User: The target is the J domain of the chaperone DnaJ from Lactobacillus delbrueckii subsp. bulgaricus: DYYDVLGVSRDASDAEISKAYRKLAKKYHPDLNHEAGAEEKYKEVNEAYEVLHDPQKRQQYDQFG

The starting nanobody is: EVQLVESGGGLVKPGGSLRLSCAASGFTSRFYDEAWFRQAPGKEREFVSAIMPADFTFYADSVKGRFTISRDNAKNSLYLQMNSLRAEDTAVYYCAARLLLRTRGTLEMARVWGQGTLVTVSS

A model of the two together, with the target as the first chain:
Amino acid sequence: DYYDVLGVSRDASDAEISKAYRKLAKKYHPDLNHEAGAEEKYKEVNEAYEVLHDPQKRQQYDQFG
Amino acid sequence: EVQLVESGGGLVKPGGSLRLSCAASGFTSRFYDEAWFRQAPGKEREFVSAIMPADFTFYADSVKGRFTISRDNAKNSLYLQMNSLRAEDTAVYYCAARLLLRTRGTLEMARVWGQGTLVTVSS
């Protein structure tokens, strides 16, 4: 669930989604965070943001999941 | 199919400025991030700066306050403005992008590199 990936509620505002994305992307950036698993979390965070920050993609995700 | 081509390297005096460009071409431009790295003779390639799709940026401590990364989406280009250059900034500079590739039905996150552009800071 993309909302779980970003740690926000399903009714999160666009601003809350962007803020969560910025925090998590910075935390897991593979060039700054060399821990095992950081790259995988970074991928998950970016995939969630790609869908949830776009109103049309978000609406489709909410409807069809 | 994605290609990154750097330009703008050259010889510059200490204290000077130089602007590097990286033109991206290819058919899918969905990048997770774009970055600059550099490699001085005899040293490992090191991170310089990165920019995220949401336009926030990261810098190595050694370049903070002197270098600025930016992106022009209309020109599909990445830039690195380098000010207050020092001899230790001498290196081959590489642009890089992180993107999702499909390999034999498996999605993998991959890094694509340019060929590099030489920056020499010398009197």
């Amino acid at each position: 669930d993309y909302y779980d990936v970003l740690g926000v509620s399903r009714d999160a505002s666009d601003a809350e989604i962007s803020k969560a994305y910025r925090k998590l992307a910075k935390k897991y950036h593979p060039d700054l965070n060399h821990e095992a698993g950081a790259e995988e979390k970074y991928k998950e965070v970016n995939e969630a943001y790609e869908v949830l920050h776009d109103p049309q993609k978000r609406q489709q995700y909410d409807q069809f999941g | 199919e994605v290609q990154l081509v750097e330009s703008g390297g050259g010889l510059v005096k200490p204290g000077g400025s130089l602007r590097l460009s990286c033109a991206a071409s290819g058919f899918t431009s969905r990048f997770y991030d774009e970055a600059w790295f550099r490699q001085a003779p005899g040293k490992e390639r090191e991170f310089v700066s990165a920019i995220m799709p949401a336009d926030f940026t990261f810098y190595a401590d050694s370049v903070k306050g002197r270098f600025t990364i930016s992106r022009d989406n209309a020109k599909n280009s990445l830039y690195l403005q380098m000010n207050s250059l020092r001899a230790e900034d001498t290196a081959v500079y590489y642009c890089a992008a992180r993107l999702l590739l499909r390999t034999r039905g498996t999605l993998e996150m991959a890094r694509v590199w340019g060929q590099g552009t030489l920056v020499t800071v010398s009197s």

Where do they meet?

Model: The site spans the target's helical stretches S18–K26 and E39–H53 and its H29–L32 loop. All structures and effects come from comparing predictions, not from measurements. Numbering is sequential along each chain, and changes are always in the binder.

User: What does D33E+F56A+L100F do?

Model: D33 hydrogen-bonds to target Y42, F56 rests on target Y21 and R22, and L100 has no stable partner. Predicted affinity increases greatly, making this the parent sequence for the next step. E33 adds a hydrogen bond to target H29, A56 keeps R22, and F100 covers Y42 and N46. Binder F31 also joins the interface. Better packing may contribute, but no change is isolated.

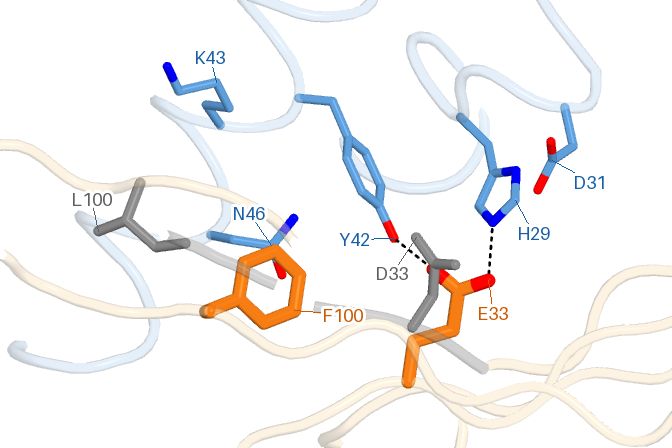
D33E+L100F near target H29, Y42 and N46, with old side chains gray, new ones orange and target residues blue. Each close-up shows one of several predicted models, with close polar atoms joined by dashes; the text goes by what most predictions agree on, which may be fewer bonds.

User: And F31N+L107P?

Model: F31 lies against target N46, Y49, E50 and H53, while L107 touches target E47 and makes a backbone hydrogen bond to K43. The pair scores far below the parent sequence. Both replacements only graze the target, plausibly because asparagine lacks the ring and proline lacks a backbone NH.

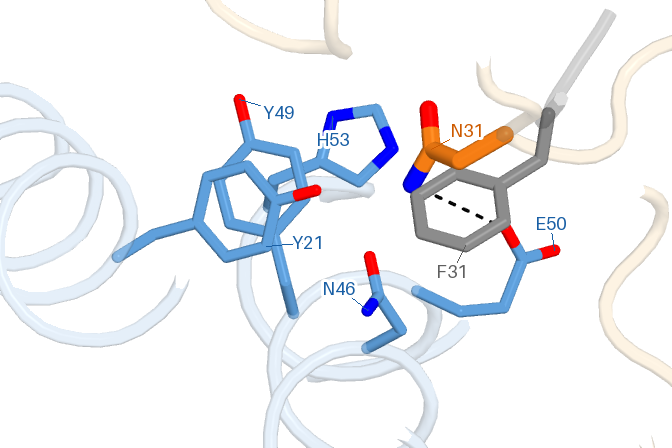
F31N beside target N46, Y49, E50 and H53.

User: What about F31Y+F100L+E108D+R111N?

Model: Both phenylalanines meet target N46, and E108 and R111 form salt bridges with target K43 and D31, respectively. The calculation strongly disfavors this step. L100 still finds target K43, N46 and E47, but Y31 disengages and both bridges disappear, losses that probably add up.

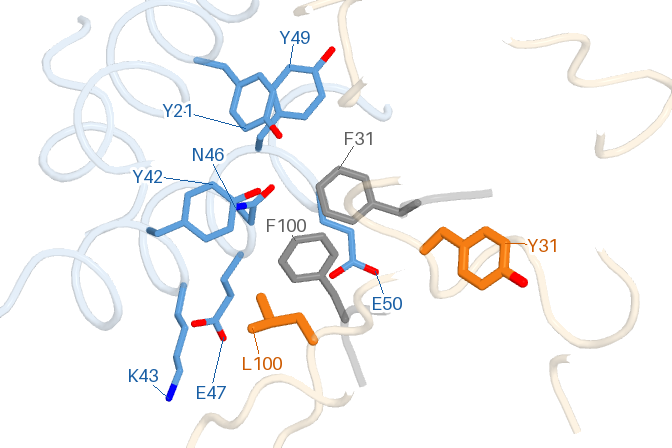
F100L+F31Y with target Y42, N46 and Y49.

User: How does F58L+L99F fare?

Model: F58 spans target A25, K26, H29 and L32, whereas L99 makes no lasting contact. The step is predicted to stabilize the complex and is carried forward. L58 keeps target H29 and L32, and F99 stays unengaged. Binder M52 gains target A25 and H29, and binder A54 a backbone hydrogen bond to R22, so perhaps CDR2 settles closer.

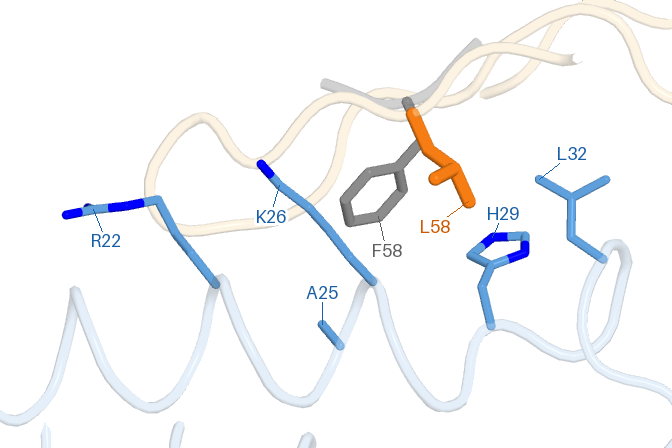
F58L beside target K26, H29 and L32.

User: What comes of F31N+E34M?

Model: Neither residue holds a steady contact in this parent sequence. Predicted affinity is essentially unchanged, so neither change is kept. N31 hydrogen-bonds to target E50 and H53, possibly making up for the ring, while M34 finds no partner.

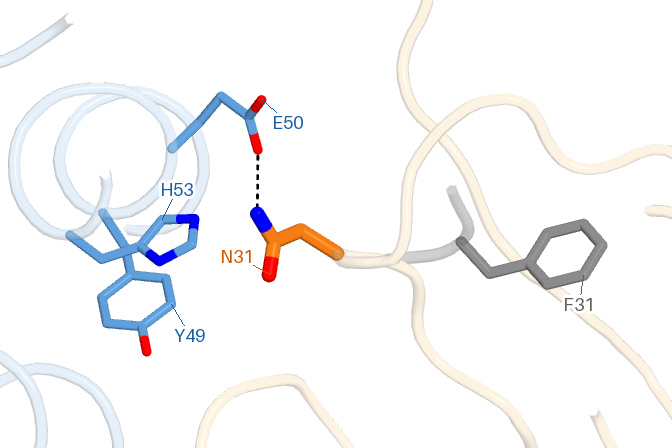
F31N near target E50 and H53, with the old binder laid onto the new pose.

User: And P53L+Y59W+L107E+M109L?

Model: P53 sits on target Y21 and Y49, Y59 brushes L32, L107 holds K43 and E47, and M109 covers E39, Y42 and K43. The variant scores about level with the parent sequence, which stays. L53 adds a backbone hydrogen bond to target Y21, while E107 and L109 largely let go. Gains and losses may cancel.

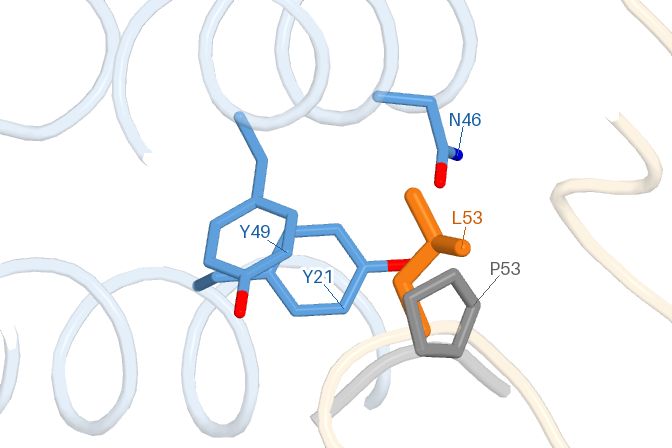
P53L beside target Y21 and Y49.

User: What does R30S+E33D+D55G+L107T do?

Model: R30 is unengaged, E33 hydrogen-bonds to target H29 and Y42, D55 grazes R22, and L107 holds K43 and E47. The calculation shows no real preference, so the parent sequence stands. D33 and T107 preserve the hydrogen bonds, which may explain the tolerance.

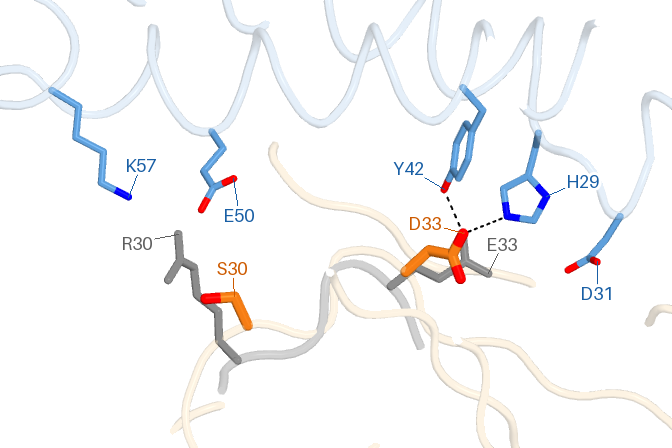
E33D+R30S with target H29, Y42 and E50.

User: What about A50I+D55E+L107H?

Model: A50 and D55 lightly touch target H29 and R22, respectively, and L107 meets K43 and E47. Predicted affinity decreases sharply. I50 presses on target H29, but E55 and H107 make no stable contact, and binder R98 loses its bridge to target D31. Crowding near H29 and disengagement at binder position 107 could both matter.

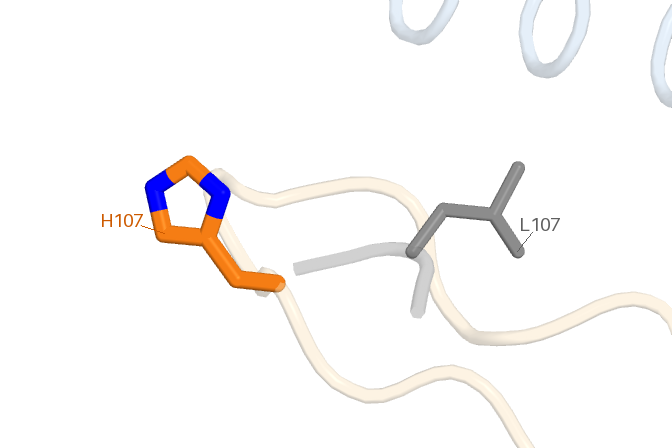
L107H, with the old binder laid onto the new pose and no target residue close enough to draw.

User: And E33D+A54G+A56L+R98L?

Model: E33 bonds to target H29 and Y42, A54 nestles against Y21, R22 and Y49, A56 touches R22, and R98 pairs with D31. This is predicted to destabilize the complex greatly. D33 keeps its hydrogen bonds and L56 its contact, so the likelier costs are G54's lost packing and L98's missing charge.

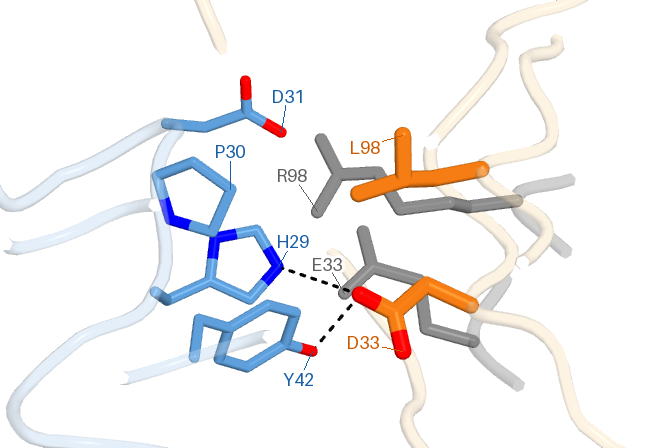
E33D+R98L near target H29, D31 and Y42.

User: How does R98S+L107V compare?

Model: R98 bridges to target D31, and L107 contacts K43 and E47. The pair scores below the parent sequence. V107 retains only the backbone bond, and S98 loses the bridge. Since threonine at 107 is tolerated with similar contacts, the arginine looks like the more important loss.

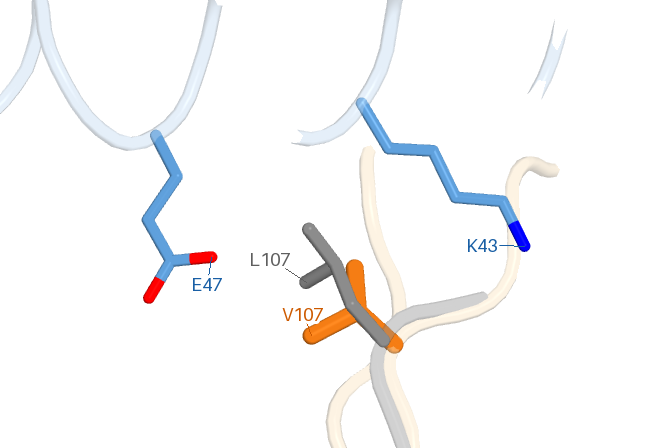
L107V beside target K43 and E47.

User: What about R30G+M52L+L107I+A110Y?

Model: M52 touches target A25, H29 and Y42, L107 holds K43 and E47, and binder R30 and A110 lack steady partners. The step is favored by the calculation and becomes the parent sequence. L52 keeps target A25 and H29, I107 preserves leucine's contacts, and binder A56 gains target K26. G30 and Y110 remain unengaged, and these small shifts do not clearly explain the gain.

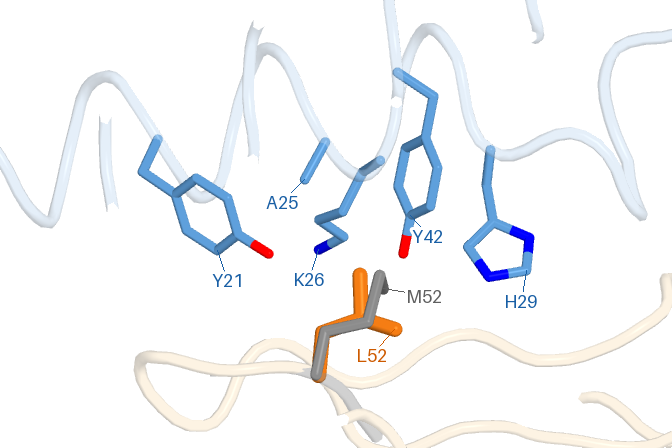
M52L near target A25, H29 and Y42.

User: And A50Q+P53F?

Model: A50 skims target H29, and P53 rests on target Y21 and Y49. The calculation heavily disfavors the pair. No reliable binding arrangement emerges, so a clash from the larger side chains is only a guess.

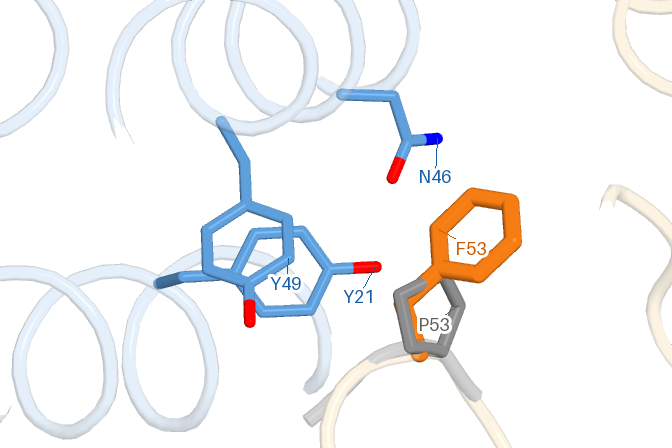
P53F with target Y21, N46 and Y49.

User: What does F31N+D55G+F100L+I107T do?

Model: F31 now covers target N46, Y49 and E50, F100 meets Y42 and N46, I107 holds K43 and E47, and binder D55 is free. Predicted affinity decreases. T107 keeps its contacts and G55 grazes target R22, but N31 retains only Y49 and L100 trades Y42 for E47. Reduced aromatic packing is a plausible cause.

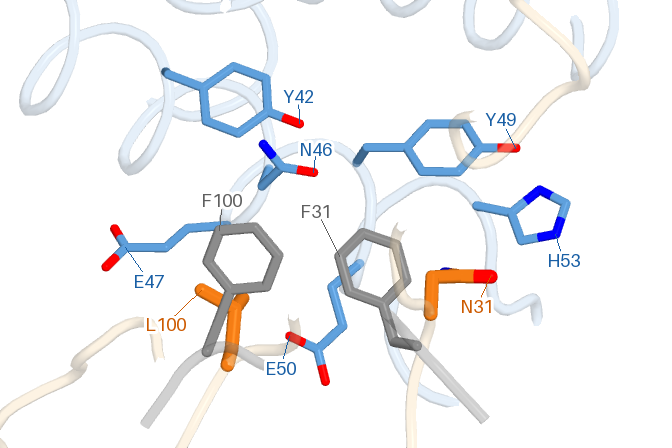
F31N+F100L near target Y42, N46 and Y49.

User: How about R98K+R111K?

Model: Both arginines form salt bridges with target D31. The variant scores far below the parent sequence. Neither lysine makes a lasting contact despite having the same charge, suggesting that arginine's reach and forked hydrogen-bonding group matter.

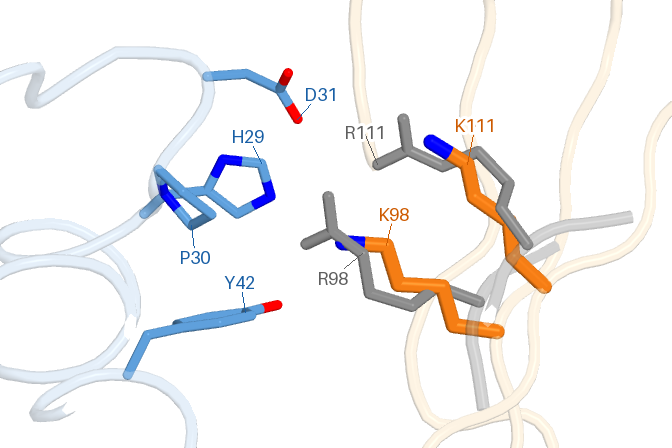
R98K+R111K near target P30, D31 and Y42.

User: And A54H+Y59D+R98G+R102K?

Model: A54 fits against target Y21, R22 and Y49, Y59 brushes L32, and R98 and R102 pair with target D31 and E47, respectively. The step is predicted to destabilize the complex severely. The binder's placement is too uncertain to read contacts, though the result fits the other replacements of R98.

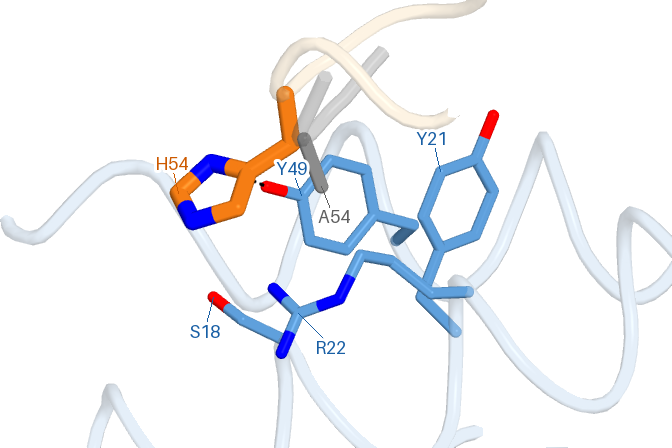
A54H with target Y21, R22 and Y49.

User: What comes of F31I+L52Y+T57N+Y59F?

Model: F31 covers target N46, Y49 and E50, L52 meets A25 and H29, and T57 and Y59 skim target K26 and L32. Predicted affinity decreases steeply. Y52 touches target Y21 and Y42 and hydrogen-bonds to H29, but I31 and N57 disengage, and binder A54 and A56 lose some packing. The bulky tyrosine may displace its neighbors.

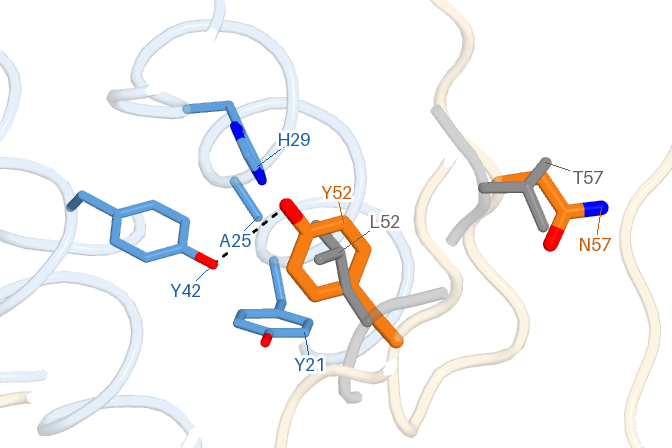
L52Y+T57N with target Y21, H29 and Y42.

User: Which design is best overall?

Model: It combines D33E+F56A+L100F, F58L+L99F and R30G+M52L+L107I+A110Y, and scores far above the start with a confidently modelled interface: EVQLVESGGGLVKPGGSLRLSCAASGFTSGFYEEAWFRQAPGKEREFVSAILPADATLYADSVKGRFTISRDNAKNSLYLQMNSLRAEDTAVYYCAARFFLRTRGTIEMYRVWGQGTLVTVSS

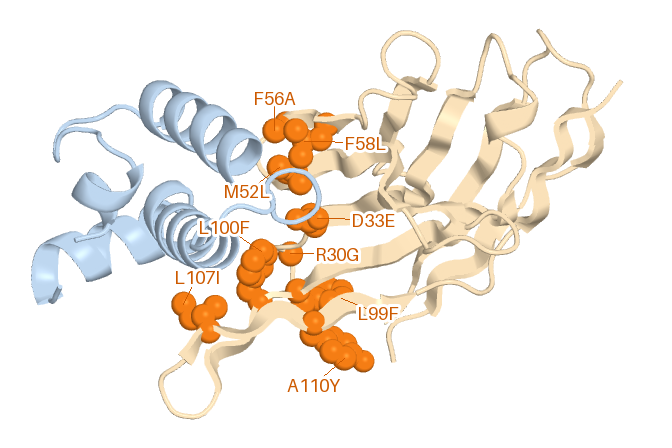
The final complex, with the target pale blue, the binder pale orange and side chains differing from the start as orange spheres.

User: What does this target want from a binder?

Model: The predictions favor arginines at binder positions 98 and 111 facing target D31, with framework F37 and F47 alongside. Either acidic residue at binder 33 can hydrogen-bond to target H29 and Y42.

Along the target's E39–H53 helix, they favor binder F31 and F100, although asparagine at 31 is tolerated in one setting. Binder I107 supplies packing and a backbone bond to target K43, and R102 pairs with target E47. Compact nonpolar residues at binder 52, 53, 54, 56 and 58 suit the target surface from Y21 to L32.

The calculation disfavors combinations that replace R98 or R111, even with lysine, put proline or histidine at 107, or enlarge A50 or A54. Because every step bundles changes, these preferences for single positions remain inferences.